Nanobody substitutions against a bacterial ArsR-type protein

The target is a bacterial protein containing an ArsR-type helix-turn-helix domain. The binding site spans helices, loops and a short stretch of strand, and mixes glutamates with small and nonpolar residues.

Target sequence: MPLALDPLIHQETRLRIVALLAGLGEGAKAEFTWLKEALGLTEGNLSSHLQKLEEAGYVRVEKGFRGKRPKTWVALTPEGRAAYEAYRKALLDLLQGR

Starting nanobody sequence: EVQLVESGGGLVQPGGSLRLSCAASGFSIEFKLMSWVRQAPGKGLEWIGRIAGGNYTAYNPSLESLVTISRDNSKNTLYLQMNSLRAEDTATYYCARSKGYVGDNVWGFEYWGQGTTVTVSS

Backbone model:
């Protein structure tokens, strides 16, 4: 079996997370609740997958505030973006028979 | 339980090369953010670099030309290759498993090894 598809990203939920974060552009952050709602996930499910991505170094999770409200922010790291772009290329190659 | 054990240190001549190993047990290093740091005698800790999932690396810019981090998942072992060694590279070298980014370019480390000492001397 080729190892071309990153197993952290080649999982439905984590792929959706990483793809959405990548689509926000470089340097962008997403608030946890917004991300949860955009993806239709429970807090626990999102948190569990973010932990795996964070342990791999693909996302960073930052605690902070927006005004007086505590907020949790999620951003794709440069390493996570590189991993996602490599995943996209590997998947396209696979689908094209390469 | 969780352990990280560095090895491969020793005496090396200036200009020489050395590969340090970090054997992990109690967890798989595959797709984990792992780091190398060092501490020269009488000095503070200096970050060397990290390797993320998918083997993407980032290095301290002052050391980037001298070091390479890699891992062998089948041996559950992290490596630090050091080349063109200089006297100022004399230090105790540690590997660490990173918990994640904690802001201000600081990484949270949850497990550390005991270190291996490299001495660069004629």
């Amino acid at each position: 079996m080729p190892l071309a598809l990153d197993p952290l990203i080649h999982q439905e939920t984590r792929l959706r997370i990483v793809a959405l974060l990548a689509g926000l552009g470089e340097g962008a952050k997403a608030e946890f609740t917004w991300l949860k709602e955009a993806l239709g996930l429970t807090e626990g499910n999102l948190s569990s997958h973010l932990q795996k991505l964070e342990e791999a170094g693909y996302v960073r999770v930052e605690k902070g505030f927006r005004g007086k409200r505590p907020k949790t922010w999620v951003a794709l790291t440069p390493e996570g973006r590189a991993a996602y772009e490599a995943y996209r290329k590997a998947l396209l190659d696979l689908l094209q028979g390469r | 339980e969780v352990q990280l054990v560095e090895s491969g240190g020793g005496l090396v001549q200036p200009g020489g090369s050395l590969r340090l190993s970090c054997a992990a047990s109690g967890f798989s290093i595959e797709f984990k953010l792992m780091s190398w740091v060092r501490q020269a005698p009488g000095k503070g800790l200096e970050w060397i670099g990290r390797i993320a999932g998918g083997n993407y690396t980032a290095y301290n810019p002052s050391l980037e030309s001298l070091v390479t981090i890699s891992r062998d998942n089948s041996k559950n072992t992290l490596y630090l290759q050091m080349n063109s060694l200089r006297a100022e590279d004399t230090a105790t070298y540690y590997c660490a498993r990173s918990k994640g980014y904690v802001g201000d370019n600081v990484w949270g480390f949850e497990y550390w090894g005991q270190g291996t000492t490299v001495t660069v001397s004629s």

All structures here are computed, and every effect on binding is a prediction drawn from them, not a measurement. Numbering is sequential along each chain.

In the starting binder, CDR1 rests on target P7, L8 and G57. CDR2 forms hydrogen bonds to target A56 and Y58 and covers E79, A82 and A83, while CDR3 reaches target R60. This design is the first running best.

Variant L33N with G53W shows a large predicted loss in affinity. Originally, binder L33 in CDR1 lies against target G57 and makes a backbone hydrogen bond with E55, while binder G53 in CDR2 bonds to target A56 and Y58. The variant has no reliable bound pose. Tryptophan may crowd this close backbone approach, but the two substitutions cannot be separated.

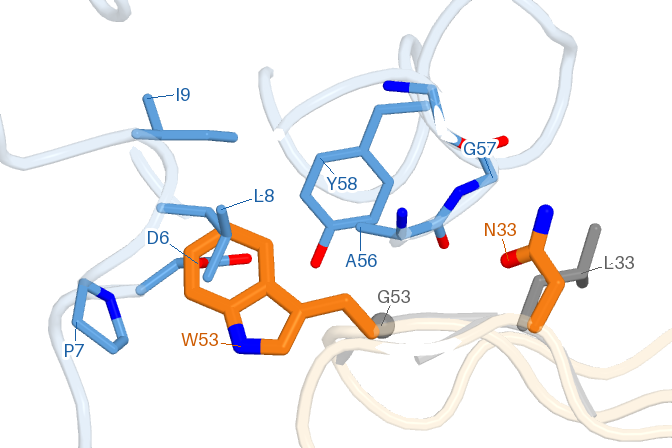
L33N and G53W overlaid on the earlier pose near target A56, G57 and Y58, with old side chains gray, new ones orange and target residues blue. Dashes in these pictures mark polar contacts in a single prediction; the description keeps to bonds found in a majority of the models.

The L33T and G53M variant should bind far less tightly than the running best. It shortens the side chain over target G57 and adds bulk beside A56 and Y58, and no dependable complex emerges. Either change could be responsible.

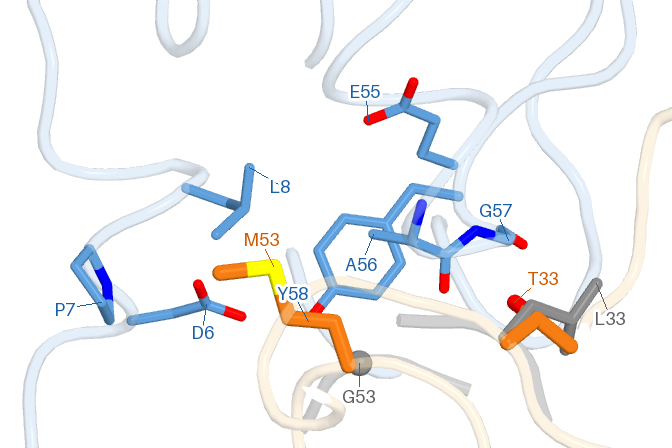
L33T and G53M overlaid on the earlier pose near target E55 through Y58.

In the Y56I variant, the binder's predicted hold on the target is stronger. This CDR2 side chain touches target E79, A82 and A83 both before and after. A compact aliphatic group may fit the two helical alanines better than a broad phenol ring. Y56I is carried forward.

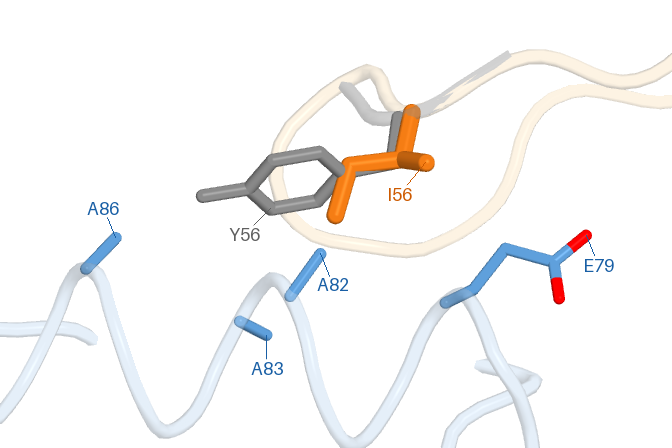
Y56I beside target E79, A82 and A83.

Variant R50N with Y101K gives a large computed loss in affinity. Binder R50 in CDR2 forms a salt bridge with target E79, and Y101 in CDR3 now hydrogen-bonds to that glutamate while covering target G57, R60 and T77. With both side chains replaced, the binder cannot be placed reliably, and the share of each is unresolved.

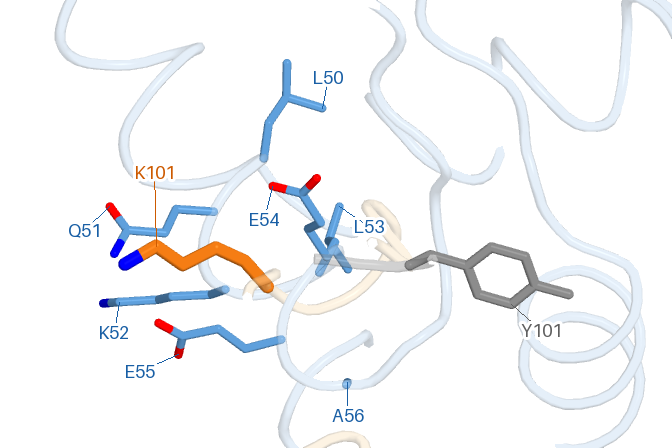
Y101K overlaid on the earlier pose near target Q51, E54 and E55.

The I56R variant should bind less tightly than the running best. Arginine keeps contact with target E79 and A82 but loses A83, and binder Y101 loses its hydrogen bond to E79. Despite the nearby acid, this position appears to favor nonpolar packing over positive charge.

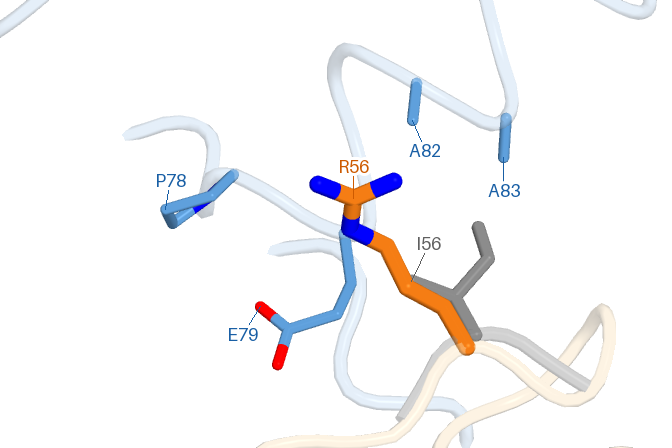
I56R beside target E79, A82 and A83.

In the F31Y and I56H variant, the modeled hold is weaker. Residue 31 in CDR1 still lies on target D6, P7 and L8, and residue 56 keeps its partners. Binder Y101 loses target T77 and its bond to E79, though CDR3 gains contacts with E54, R60 and E62. Added polarity at either substituted position may be the cost.

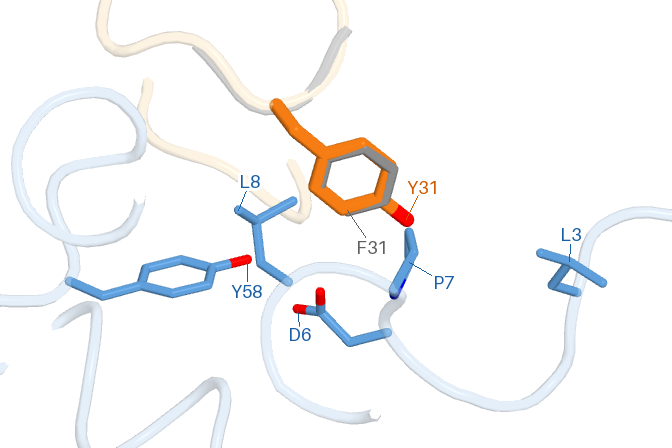
F31Y beside target D6, P7 and L8.

Variant G53M brings a large predicted loss in affinity. Glycine's backbone bonds to that of target A56, whereas methionine leaves no trustworthy pose. This substitution alone is enough to disrupt the model, probably because a long side chain has no room here.

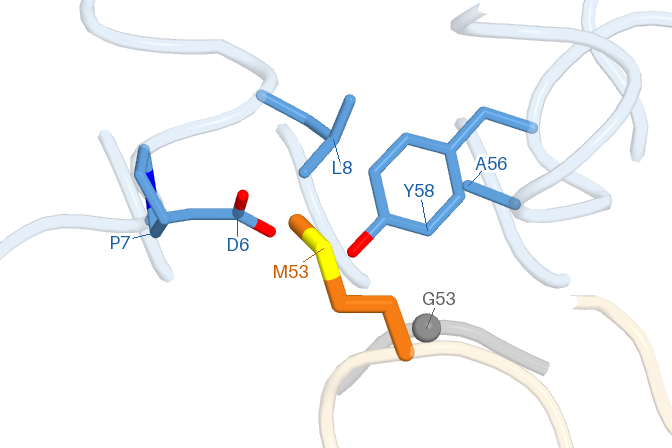
G53M overlaid on the earlier pose near target L8, A56 and Y58.

The G53A variant should bind less tightly than the running best. Alanine keeps the bond to target A56, packs against A56 and Y58, and bonds to Y58. However, binder G54 loses its own bond to Y58, and Y101 trades target T77 and its E79 bond for contacts with E54 and E62. Even a methyl group seems to shift the fit.

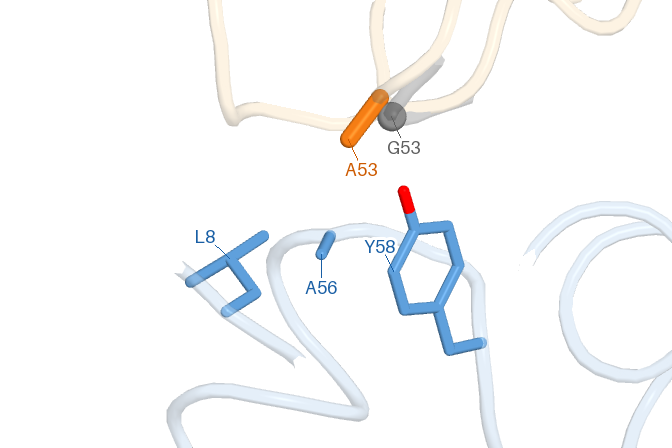
G53A beside target L8, A56 and Y58.

In the K99E variant, the predicted hold is much weaker. Binder K99 in CDR3 only grazes target E54 and E55, yet glutamate there yields no credible complex. Repulsion from the two acids is the likely cause, since charge acts beyond direct contact.

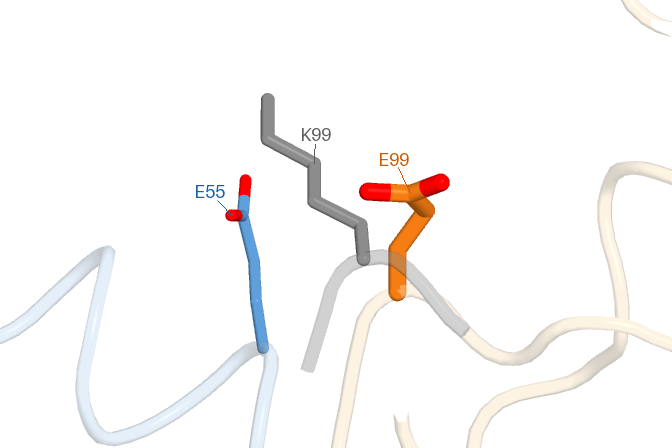
K99E beside target E55.

Variant Y101D shows a computed loss in affinity. Tyrosine spans target G57, R60, T77 and E79 and hydrogen-bonds to the last, while aspartate only skims E54, V59, R60 and T77. Any attraction to R60 apparently fails to replace the ring's reach and surface.

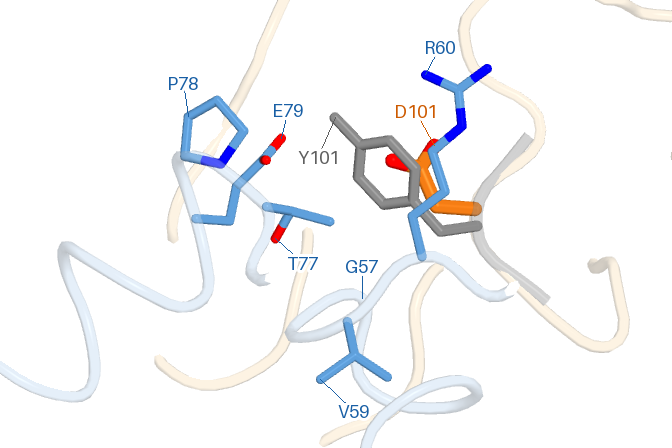
Y101D beside target G57, R60, T77 and E79.

The I29L variant should bind more tightly than the running best. Neither side chain at this CDR1 position touches the target consistently, so contacts do not explain the gain. Leucine might support the loop's shape better. I29L is kept.

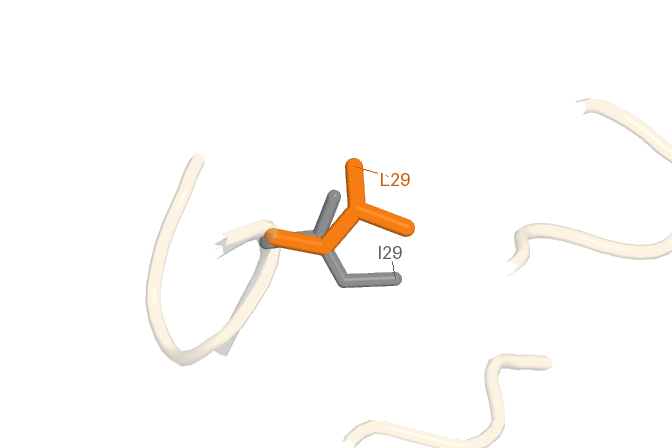
I29L, with no target residue near enough to draw.

In the R50K and G100H variant, the predicted hold is stronger. Lysine preserves the salt bridge with target E79 and also packs against it. Histidine in CDR3, like the glycine it replaces, only brushes target E54, while neighboring binder Y101 gains a backbone hydrogen bond to that residue. This comparison cannot divide the credit, and both substitutions are carried forward.

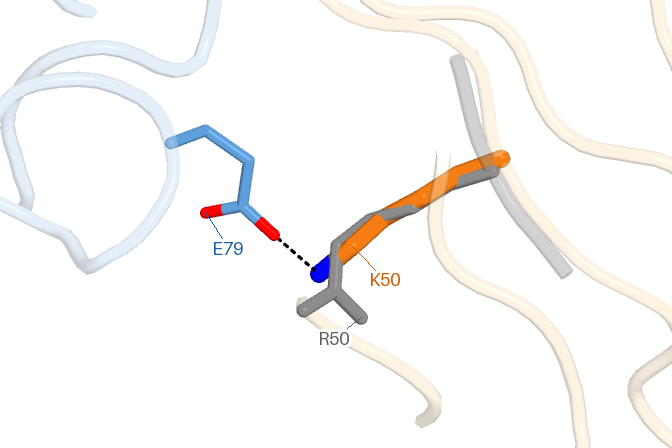
R50K beside target E79.

Variant L33F gives a large predicted loss in affinity. Phenylalanine retains the backbone bond with target E55 and the contact with G57, and binder H100 even gains a hydrogen bond to target E54. The contacts do not account for the loss, though a rigid ring may fit poorly here.

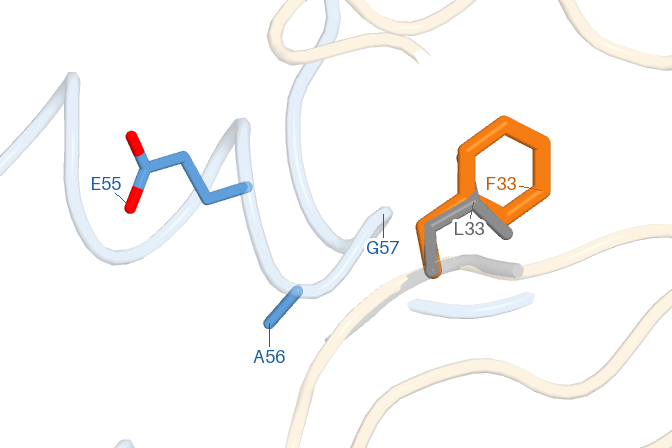
L33F beside target E55, A56 and G57.

The H100G variant should bind less tightly than the running best. Both residues make only marginal contact with target E54. The reversion indicates that histidine contributes, perhaps by restraining CDR3 where glycine leaves it flexible.

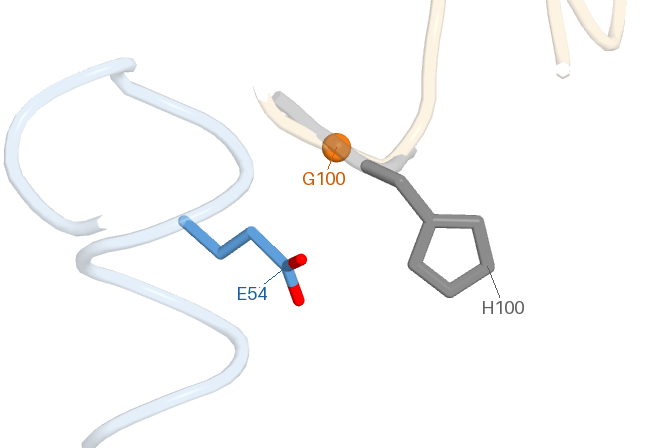
H100G beside target E54.

In the G54D variant, the modeled hold is far weaker. Binder G54 in CDR2 makes a backbone hydrogen bond to target Y58, and with aspartate no reliable pose is found. The loop may need glycine's small size or backbone freedom, and negative charge may also be unwelcome on this acidic site.

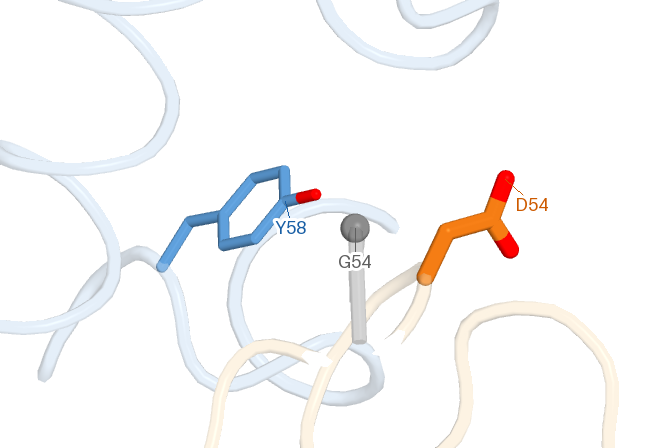
G54D overlaid on the earlier pose near target Y58.

Variant K32H shows a large computed loss in affinity. Lysine in CDR1 lightly touches target E55 and A56. Histidine packs against E55, but binder Y101 loses its backbone bond to target E54. Because histidine is mostly neutral, lost charge attraction plausibly outweighs the closer contact.

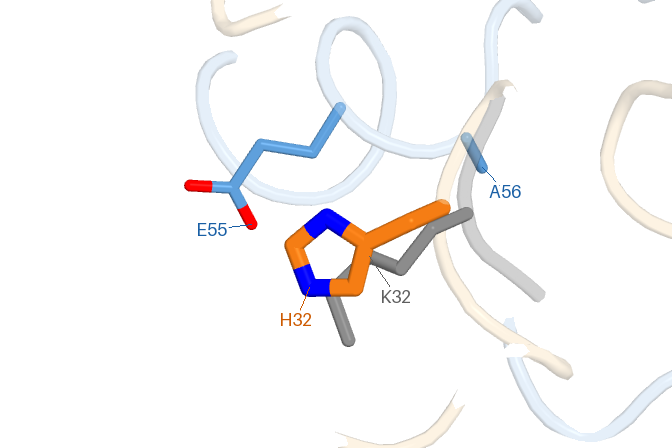
K32H beside target E55 and A56.

The R97N variant should bind less tightly than the running best. Arginine at the base of CDR3 just reaches target E55, whereas the shorter, neutral asparagine makes no lasting contact. This again suggests that positive charge near E55 helps.

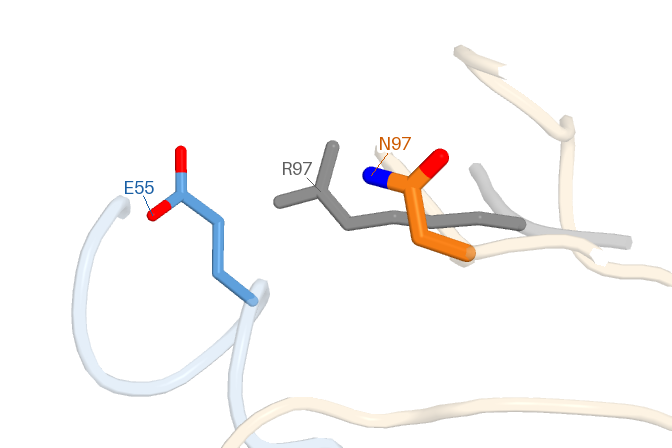
R97N beside target E55.

In the L33R variant, the predicted hold is much weaker. Arginine keeps leucine's contacts with target E55 and G57 and adds a hydrogen bond to the E54 backbone, while binder K32 settles against E55. These gains leave the result unexplained. Together with L33F, it suggests that the position suits a moderately sized aliphatic side chain.

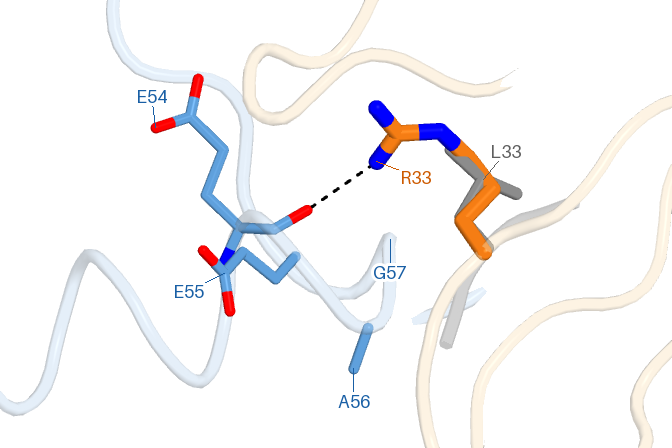
L33R beside target E54, E55 and G57.

Variant K50R brings a predicted loss in affinity. Arginine retains the salt bridge with target E79 but not lysine's packing. Binder Y101 loses target G57, T77 and its bond to E79 while gaining E62, and binder W107 picks up target E54 and G57. The smaller lysine may let Y101 share E79 more easily.

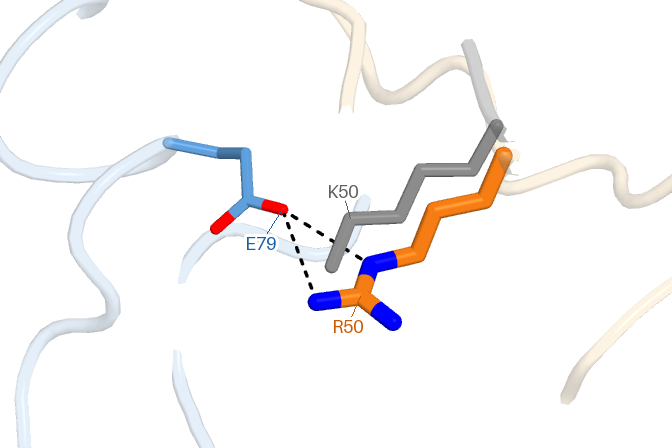
K50R beside target E79.

The best design overall carries I29L, R50K, Y56I and G100H. It is predicted to bind far better than the start, and its interface is modeled with confidence.

Final sequence: EVQLVESGGGLVQPGGSLRLSCAASGFSLEFKLMSWVRQAPGKGLEWIGKIAGGNITAYNPSLESLVTISRDNSKNTLYLQMNSLRAEDTATYYCARSKHYVGDNVWGFEYWGQGTTVTVSS

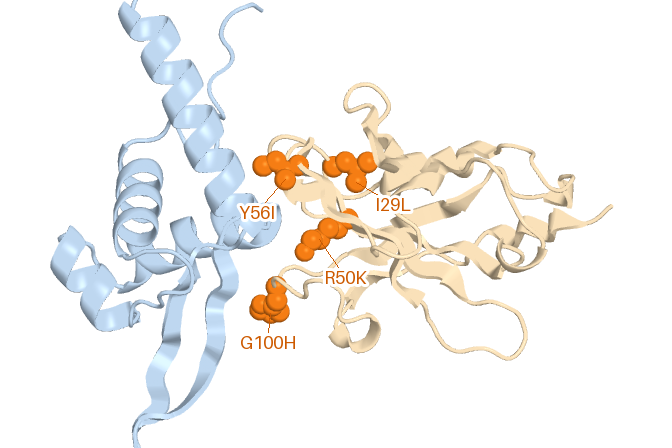
The final complex, with the target pale blue, the binder pale orange and side chains that differ from the start as orange spheres.

The predictions favor a binder whose backbone lies close against target E55 through Y58, with leucine at binder position 33 and glycines at 53 and 54. Around this core, binder F31 covers target D6, P7 and L8, and a compact nonpolar I56 covers A82 and A83. Target E79 is best served by lysine at binder position 50 and tyrosine at 101, whose ring also spans target G57, R60 and T77. Binder K32, R97 and K99 appear to supply useful positive charge near target E54 and E55, and binder L29 and H100 are favored despite little or no direct contact.

The predictions disfavor added bulk at binder position 53, phenylalanine or arginine at 33, tyrosine or arginine at 56, acidic residues at 54, 99 or 101, and removal of the positive charges facing target E55. Additional contacts alone are not a dependable sign of better predicted binding.